# Fitting a nanobody to a CHC2 zinc finger protein

The surface this nanobody covers is a helix, the loop after it and part of a second helix on a CHC2 zinc finger domain-containing protein from Mucilaginibacter. All structures and binding outcomes here come from computation, not experiment.

Target sequence: MTILAGVITANFYMSVTSSNLVNLAAKYMILKESRRSLRGQCPFHEDAGESLMISPDKNIFKCFGCGKEGGPAEFKFAIEQLNKA

Starting nanobody: QVQLVESGGGLVQAGGSLRLSCAASGFTVEDYQIAWYRQAPGKEREWVAAIPAGRLLTKYADSVKGRFTISRDNAKNTVYLQMNSLKPEDTAVYYCYVKDNGEYWGQGTQVTVSA

Modelled complex:
């Protein structure tokens, strides 16, 4: 399985490999390529689907299930809250 | 250099158990998510289980929930997949996987479950 395949532009490949958010999120969730974004099961709520999306280009995430969103700092803060529970 | 080496596969009768090991080098397993995937002949590789970095809960594909348990031994830098109540449908090559900047796969270990 690879995140990058075919004629995906060098800009998308560089954004995925250099994204602080993607590297951080990959420690806590399984990420699948979805067009020009990544998605996976949200770690912040009981997600029956793959509701959390990451834009590597913009270095942001949004969960369309629970509404959490932001950049790497917001993701890290949300993870830290889970570790305290 | 990141390396992952799976072991523990074999032939087992349905209802039996196996424990797979994923010995890691080049990184600390506690700091990264390690996942198990499997691939049966003629099928796409599918996700099975994951143990996130830190203390977050382990996750399982619906097809293995209640039968498989992923765990980690930080002292041995090794991740395990305990597979109980095995079914012929579990027959596949099992791979462990980690992502940092790149994606890394082990060479795989064959699990064969006979009826």
């Amino acid at each position: 399985m690879t995140i990058l395949a075919g004629v995906i532009t060098a800009n998308f490949y560089m954004s995925v490999t250099s994204s602080n958010l993607v590297n951080l999120a990959a420690k806590y969730m399984i990420l699948k390529e979805s067009r020009r974004s990544l998605r996976g099961q949200c770690p912040f709520h009981e997600d029956a689907g793959e509701s959390l999306m990451i834009s590597p280009d913009k270095n942001i995430f949004k969960c369309f299930g629970c509404g959490k969103e932001g950049g790497p700092a917001e993701f890290k803060f949300a993870i830290e809250q889970l570790n305290k529970a | 250099q990141v390396q992952l080496v799976e072991s523990g596969g074999g032939l087992v009768q349905a209802g039996g158990s196996l424990r797979l090991s994923c010995a890691a080098s080049g990184f600390t397993v506690e700091d990264y998510q390690i996942a198990w995937y499997r691939q049966a002949p003629g099928k796409e590789r599918e996700w099975v289980a994951a143990i996130p970095a830190g203390r977050l809960l382990t996750k399982y594909a619906d097809s293995v929930k209640g039968r498989f348990t992923i765990s980690r031994d930080n002292a041995k830098n090794t991740v395990y997949l305990q597979m109980n109540s095995l079914k012929p449908e579990d027959t596949a090559v099992y791979y462990c996987y980690v992502k940092d900047n790149g994606e890394y796969w082990g060479q795989g270990t064959q699990v064969t479950v006979s009826a």

Numbering runs sequentially along each chain, not by an antibody scheme. At the start, the binder's CDR1 and CDR2 loops gather around target K27, Y28, M29 and I30, while CDR3 meets target I3, N23 and A26. Each step makes one substitution in the baseline, the best binder so far.

## 1. Y32F

Does removing a hydroxyl from CDR1 with Y32F matter?

Prediction: The variant is expected to bind about as well as the baseline, which stays. Both rings rest against target K27, suggesting that this contact does not need the hydroxyl.

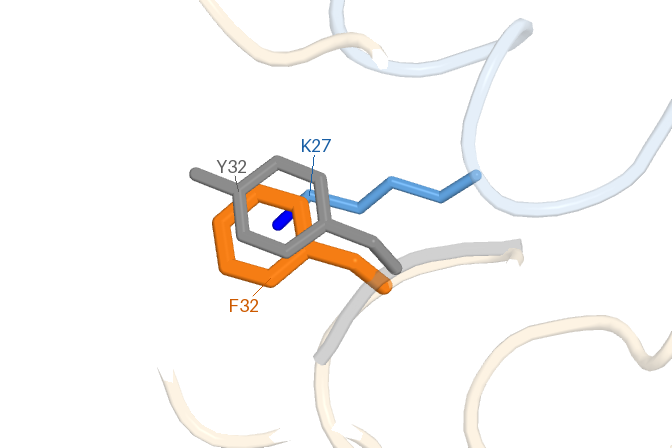
Y32F beside target K27, with the old side chain in gray, the new in orange and the target in blue. The close-ups each come from a single predicted structure, whose polar contacts are dashed; the text goes by what most predictions agree on, which may be fewer bonds.

## 2. K99Y

What happens when K99Y trades a positive charge in CDR3 for an aromatic ring?

Prediction: A far stronger binder is expected, and K99Y enters the baseline. Lysine lies against target A26 alone, whereas tyrosine also covers V22 and N23, probably burying more of the helix. Binder N101 now hydrogen-bonds to target N23 through its backbone, replacing its earlier bond.

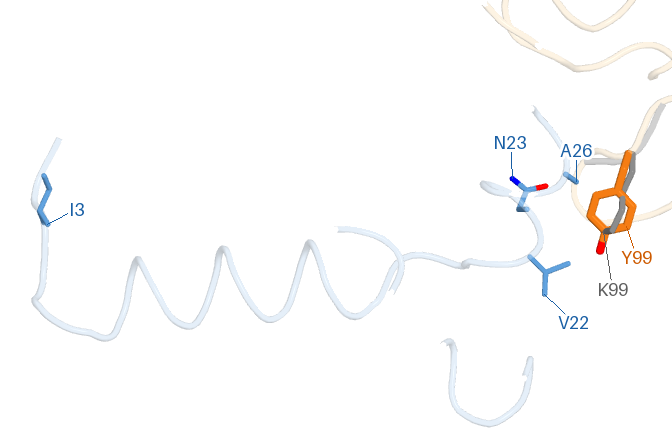
K99Y with target I3, V22, N23 and A26.

## 3. P52Y

How does a tyrosine fare in CDR2, as P52Y?

Prediction: This design is expected to be a far weaker binder. Proline only grazes target K27 and Y28, and with tyrosine the binder cannot be placed reliably. The ring may be too bulky, or the loop may need proline's rigidity. P52 stays.

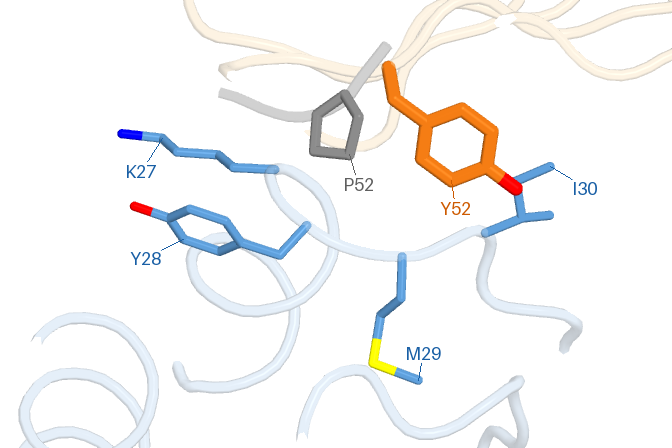
P52Y with target K27, Y28, M29 and I30.

## 4. I34V

What does trimming one carbon from CDR1 with I34V do?

Prediction: Expected binding is essentially unchanged, so the baseline keeps I34. Neither side chain makes a lasting contact with the target, and valine preserves the branched, nonpolar character.

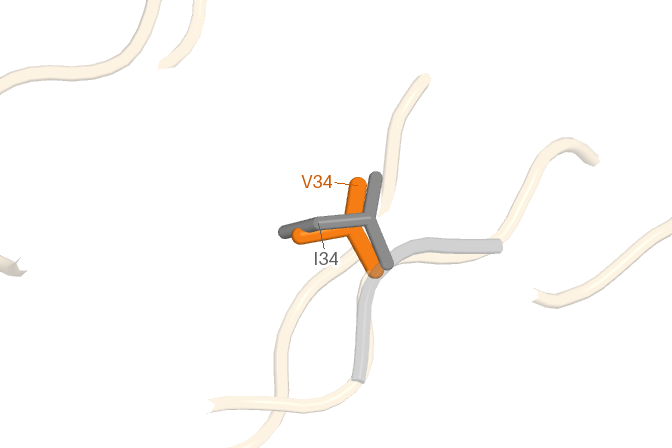
I34V, with no target residue near enough to draw.

## 5. L56T

What if L56T puts a smaller, polar side chain in CDR2?

Prediction: The result is expected to be a weaker binder, and L56 remains. Leucine nestles against target Y28 and L82, while threonine gives up both for a hydrogen bond to target N83. That bond apparently cannot repay the lost hydrophobic contact.

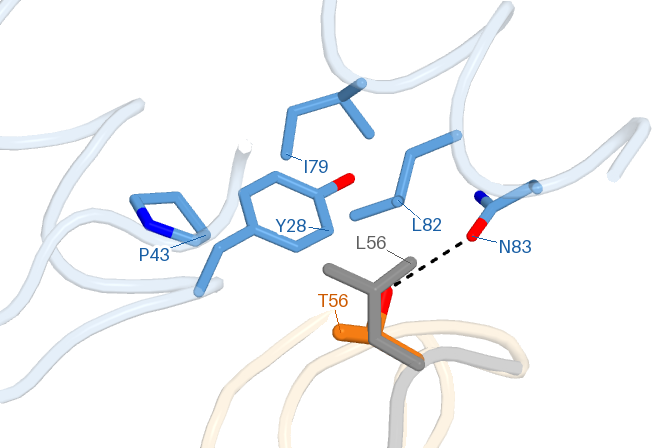
L56T among target Y28, P43, I79, L82 and N83.

## 6. N101L

How does the opposite exchange, polar to nonpolar, work out with N101L in CDR3?

Prediction: A much weaker binder is expected, so N101 is kept. Its backbone hydrogen-bonds to target N23, while the variant has no dependable docking position. Leucine has the same backbone atoms, so that bond alone is no explanation. Asparagine may help shape the loop.

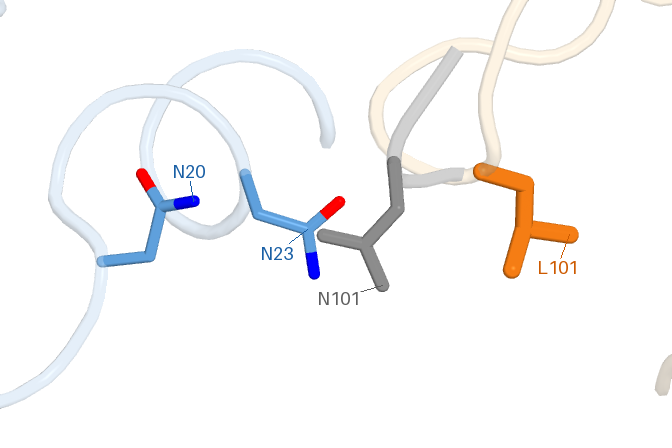
N101L laid onto the baseline's pose, with target N20 and N23.

## 7. Y32R

What follows when Y32R brings a positive charge to CDR1?

Prediction: This variant is expected to be a weaker binder and is set aside. Arginine meets target N23 instead of K27, and the nanobody shifts. New hydrogen bonds reach the backbone of target L31 and E33, but binder A53 loses its backbone bond to target K27. A ring probably suits that lysine better than another positive charge does.

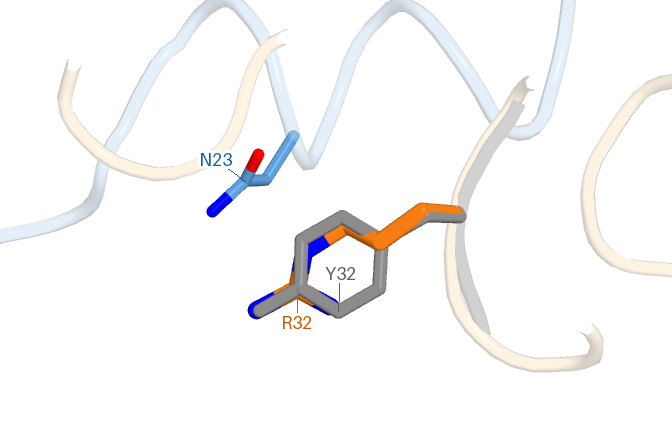
Y32R near target N23, with the old binder laid onto the new pose.

## 8. L57P

Does restricting the CDR2 backbone with L57P make a difference?

Prediction: The proline design is expected to be a stronger binder and becomes the baseline. Neither residue holds a steady contact with the target, so the effect seems indirect, perhaps through loop shape. Elsewhere, binder Y37 gains contact with target T2, and binder Y99 reaches target I3 and hydrogen-bonds to the backbone of V16.

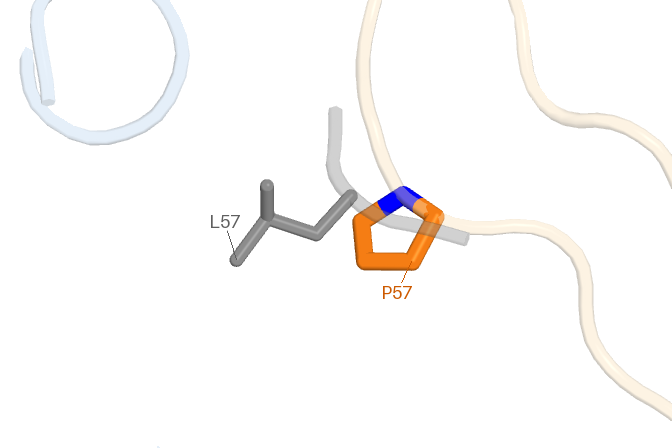
L57P, with no target residue close enough to show.

## 9. Y99P

And what does proline do in CDR3, as Y99P?

Prediction: Here a far weaker binder is expected, and Y99 stays. Tyrosine touches target I3, V22, N23 and A26 and bonds to the V16 backbone. Proline retains only A26, probably because it lacks the reach, and it may also distort the loop.

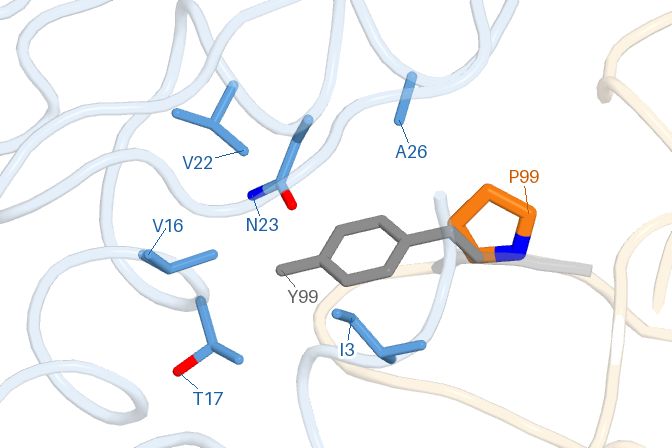
Y99P with target I3, V16, T17, V22, N23 and A26.

## 10. Y97Q

What comes of Y97Q, which replaces another CDR3 ring with an amide?

Prediction: Neither a stronger nor a weaker binder is expected, and the baseline stands. Tyrosine leans on target T2, while glutamine just brushes I3. In this pose, the ring's contact with the target's N-terminus seems to count for little.

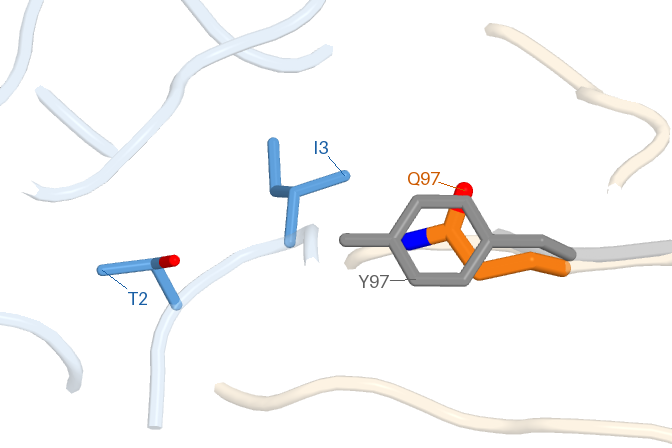
Y97Q beside target T2 and I3.

## 11. D31Q

Does it matter if D31Q removes a negative charge from CDR1?

Prediction: Binding is expected to stay about level, and D31 is retained. Aspartate might seem a natural partner for target K27, but it only skims that lysine, as does glutamine. There appears to be no important salt bridge to lose.

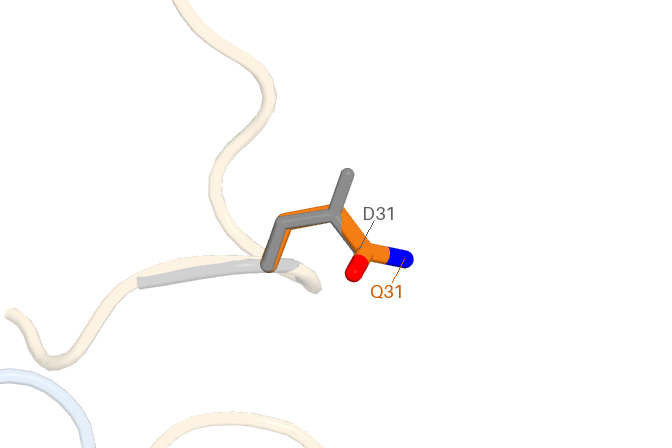
D31Q, with no target residue within drawing range.

## 12. Q33A

What happens when Q33A cuts a CDR1 side chain back to a methyl group?

Prediction: The design is expected to be a stronger binder, and Q33A is carried forward. Glutamine hydrogen-bonds to the backbone of target A26 and M29. Alanine instead pairs its own backbone with that of target A26 and K27 and sits against Y28 and M29, probably because its small size permits a closer approach.

The pose shifts too. Binder W47 leaves target I30, binder A35 and Y97 take up contact with it, and Y97 bonds to the backbone of target L31.

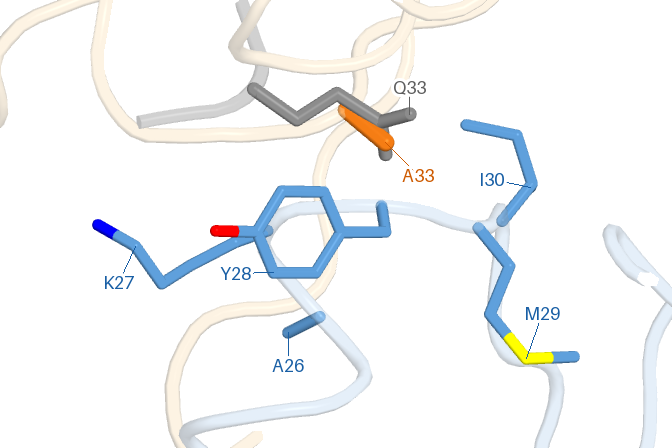
Q33A with target A26, K27, Y28, M29 and I30.

## 13. Y99K

In this new pose, what does restoring the original lysine with Y99K do?

Prediction: The reversion is expected to be a far weaker binder and is dropped. Tyrosine now lies among target V22, L31, E33 and L38, whereas lysine scarcely reaches V22 and A26. Despite the negative charge of E33, this largely hydrophobic patch seems to prefer a ring.

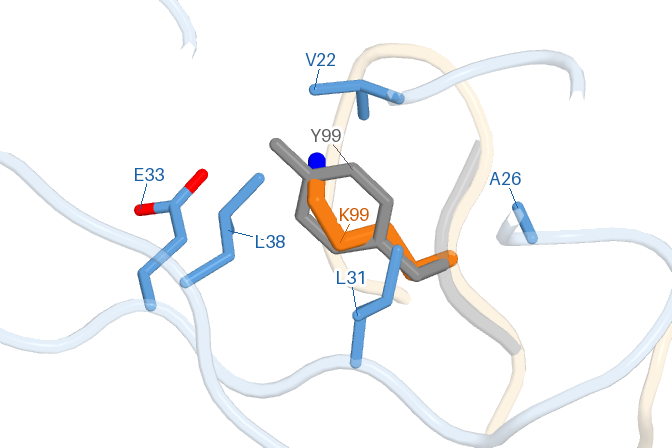
Y99K with target V22, A26, L31, E33 and L38.

## 14. A33M

How does a longer nonpolar side chain fare in CDR1, with A33M?

Prediction: A weaker binder is expected, so A33 stays. Methionine touches target K27, M29 and I30 but loses alanine's backbone hydrogen bonds. The nanobody moves, and its A35 and Y97 come off target I30. The added bulk likely prevents the close fit.

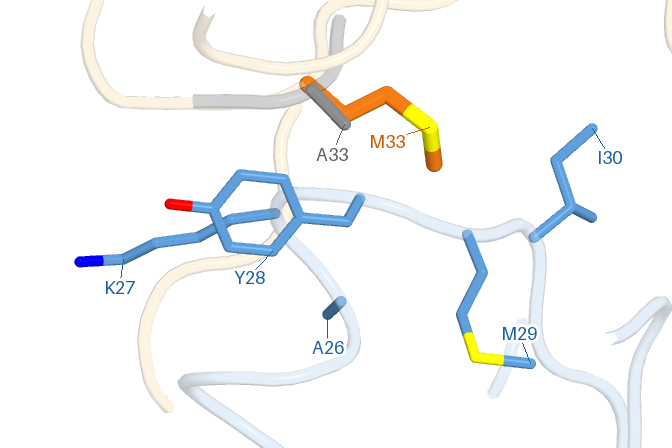
A33M with target A26 through I30, the old binder laid onto the new pose.

## 15. Y99F

What if Y99F keeps the CDR3 ring and removes its hydroxyl?

Prediction: Phenylalanine is expected to give a weaker binder, leaving Y99 in place. The ring still meets target V22, L31 and L38, but contact with E33 disappears. The hydroxyl probably helps by reaching this polar edge of the patch.

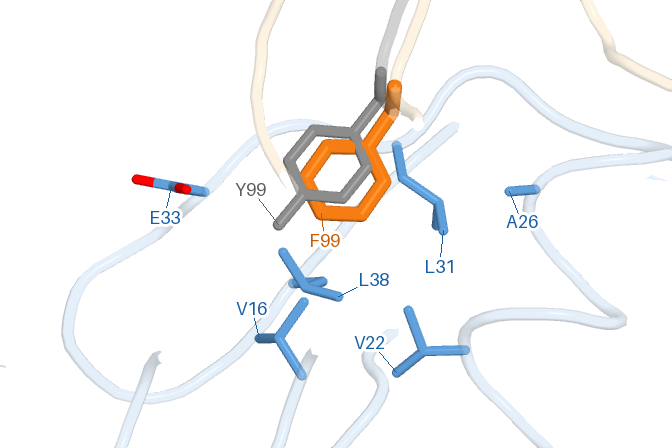
Y99F among target V16, V22, A26, L31, E33 and L38.

## 16. R55L

What is the effect of R55L, from charged to hydrophobic in CDR2?

Prediction: The two designs are expected to be comparable binders, and R55 remains. Either residue makes only glancing contact with target N83, so its chemistry seems to matter little.

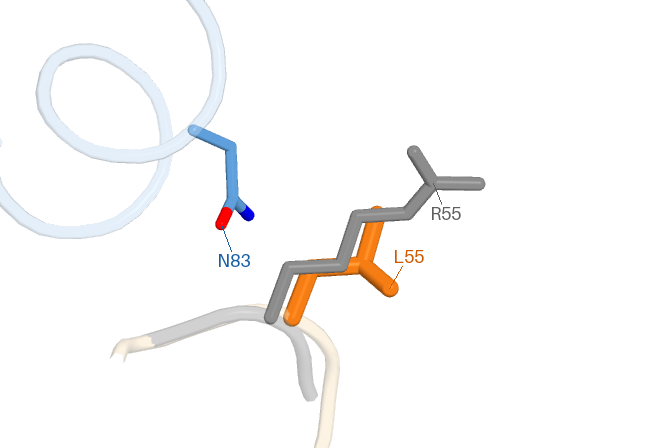
R55L beside target N83.

## 17. Y32F

How does Y32F behave now that its CDR1 neighbor is alanine?

Prediction: Again, little change in binding is expected, and the baseline holds. Tyrosine rests on target A26, while phenylalanine lightly touches A26 and K27. The hydroxyl appears dispensable in both poses.

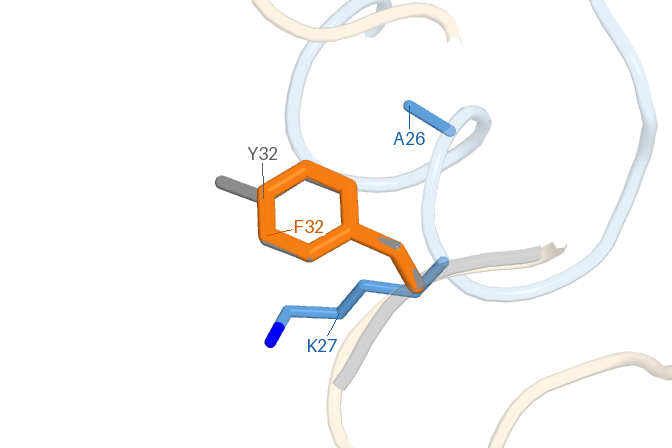
Y32F with target A26 and K27.

## 18. A33R

What does a long, charged side chain do in CDR1, with A33R?

Prediction: This substitution is expected to give a far weaker binder and is not kept. Arginine contacts target K27, M29 and I30, keeping the backbone bond to K27 but losing the one to A26. The pose shifts, taking binder A35, A50 and Y97 off target I30. Bulk is again a likely cause, perhaps worsened by charge near target K27.

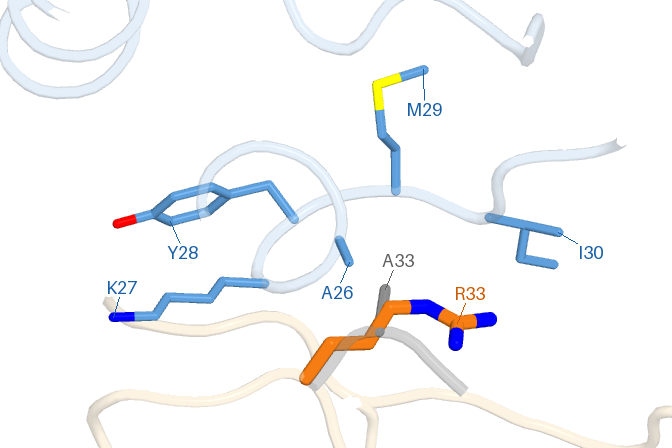
A33R with target A26 through I30, the old binder laid onto the new pose.

## What the target wants

The best design carries Q33A, L57P and K99Y, and is expected to be a far stronger binder than the start, with a confidently modelled interface.

Final nanobody: QVQLVESGGGLVQAGGSLRLSCAASGFTVEDYAIAWYRQAPGKEREWVAAIPAGRLPTKYADSVKGRFTISRDNAKNTVYLQMNSLKPEDTAVYYCYVYDNGEYWGQGTQVTVSA

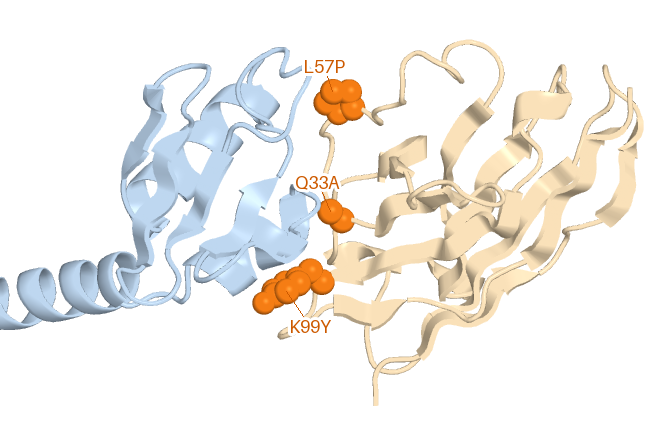
The final complex, with the target in pale blue, the binder in pale orange and side chains that differ from the start as orange spheres.

The predictions favor a small residue at binder position 33, where alanine joins binder A53 in hydrogen-bonding to the backbone at the end of the target helix. They favor tyrosine at 99, covering target V22, L31 and L38 and reaching E33, and a hydrophobic leucine at 56 against target Y28 and L82. Binder A35, A50 and Y97 surround target I30, though no substitution isolates their role in this pose. Prolines at 52 and 57 and asparagine at 101 are also preferred, possibly for loop shape.

The changes tried at binder positions 31, 34 and 55 make little predicted difference, and either tyrosine or phenylalanine serves at 32. The predictions argue against long side chains at 33, arginine at 32, tyrosine at 52, threonine at 56, leucine at 101 and losing the ring or its hydroxyl at 99.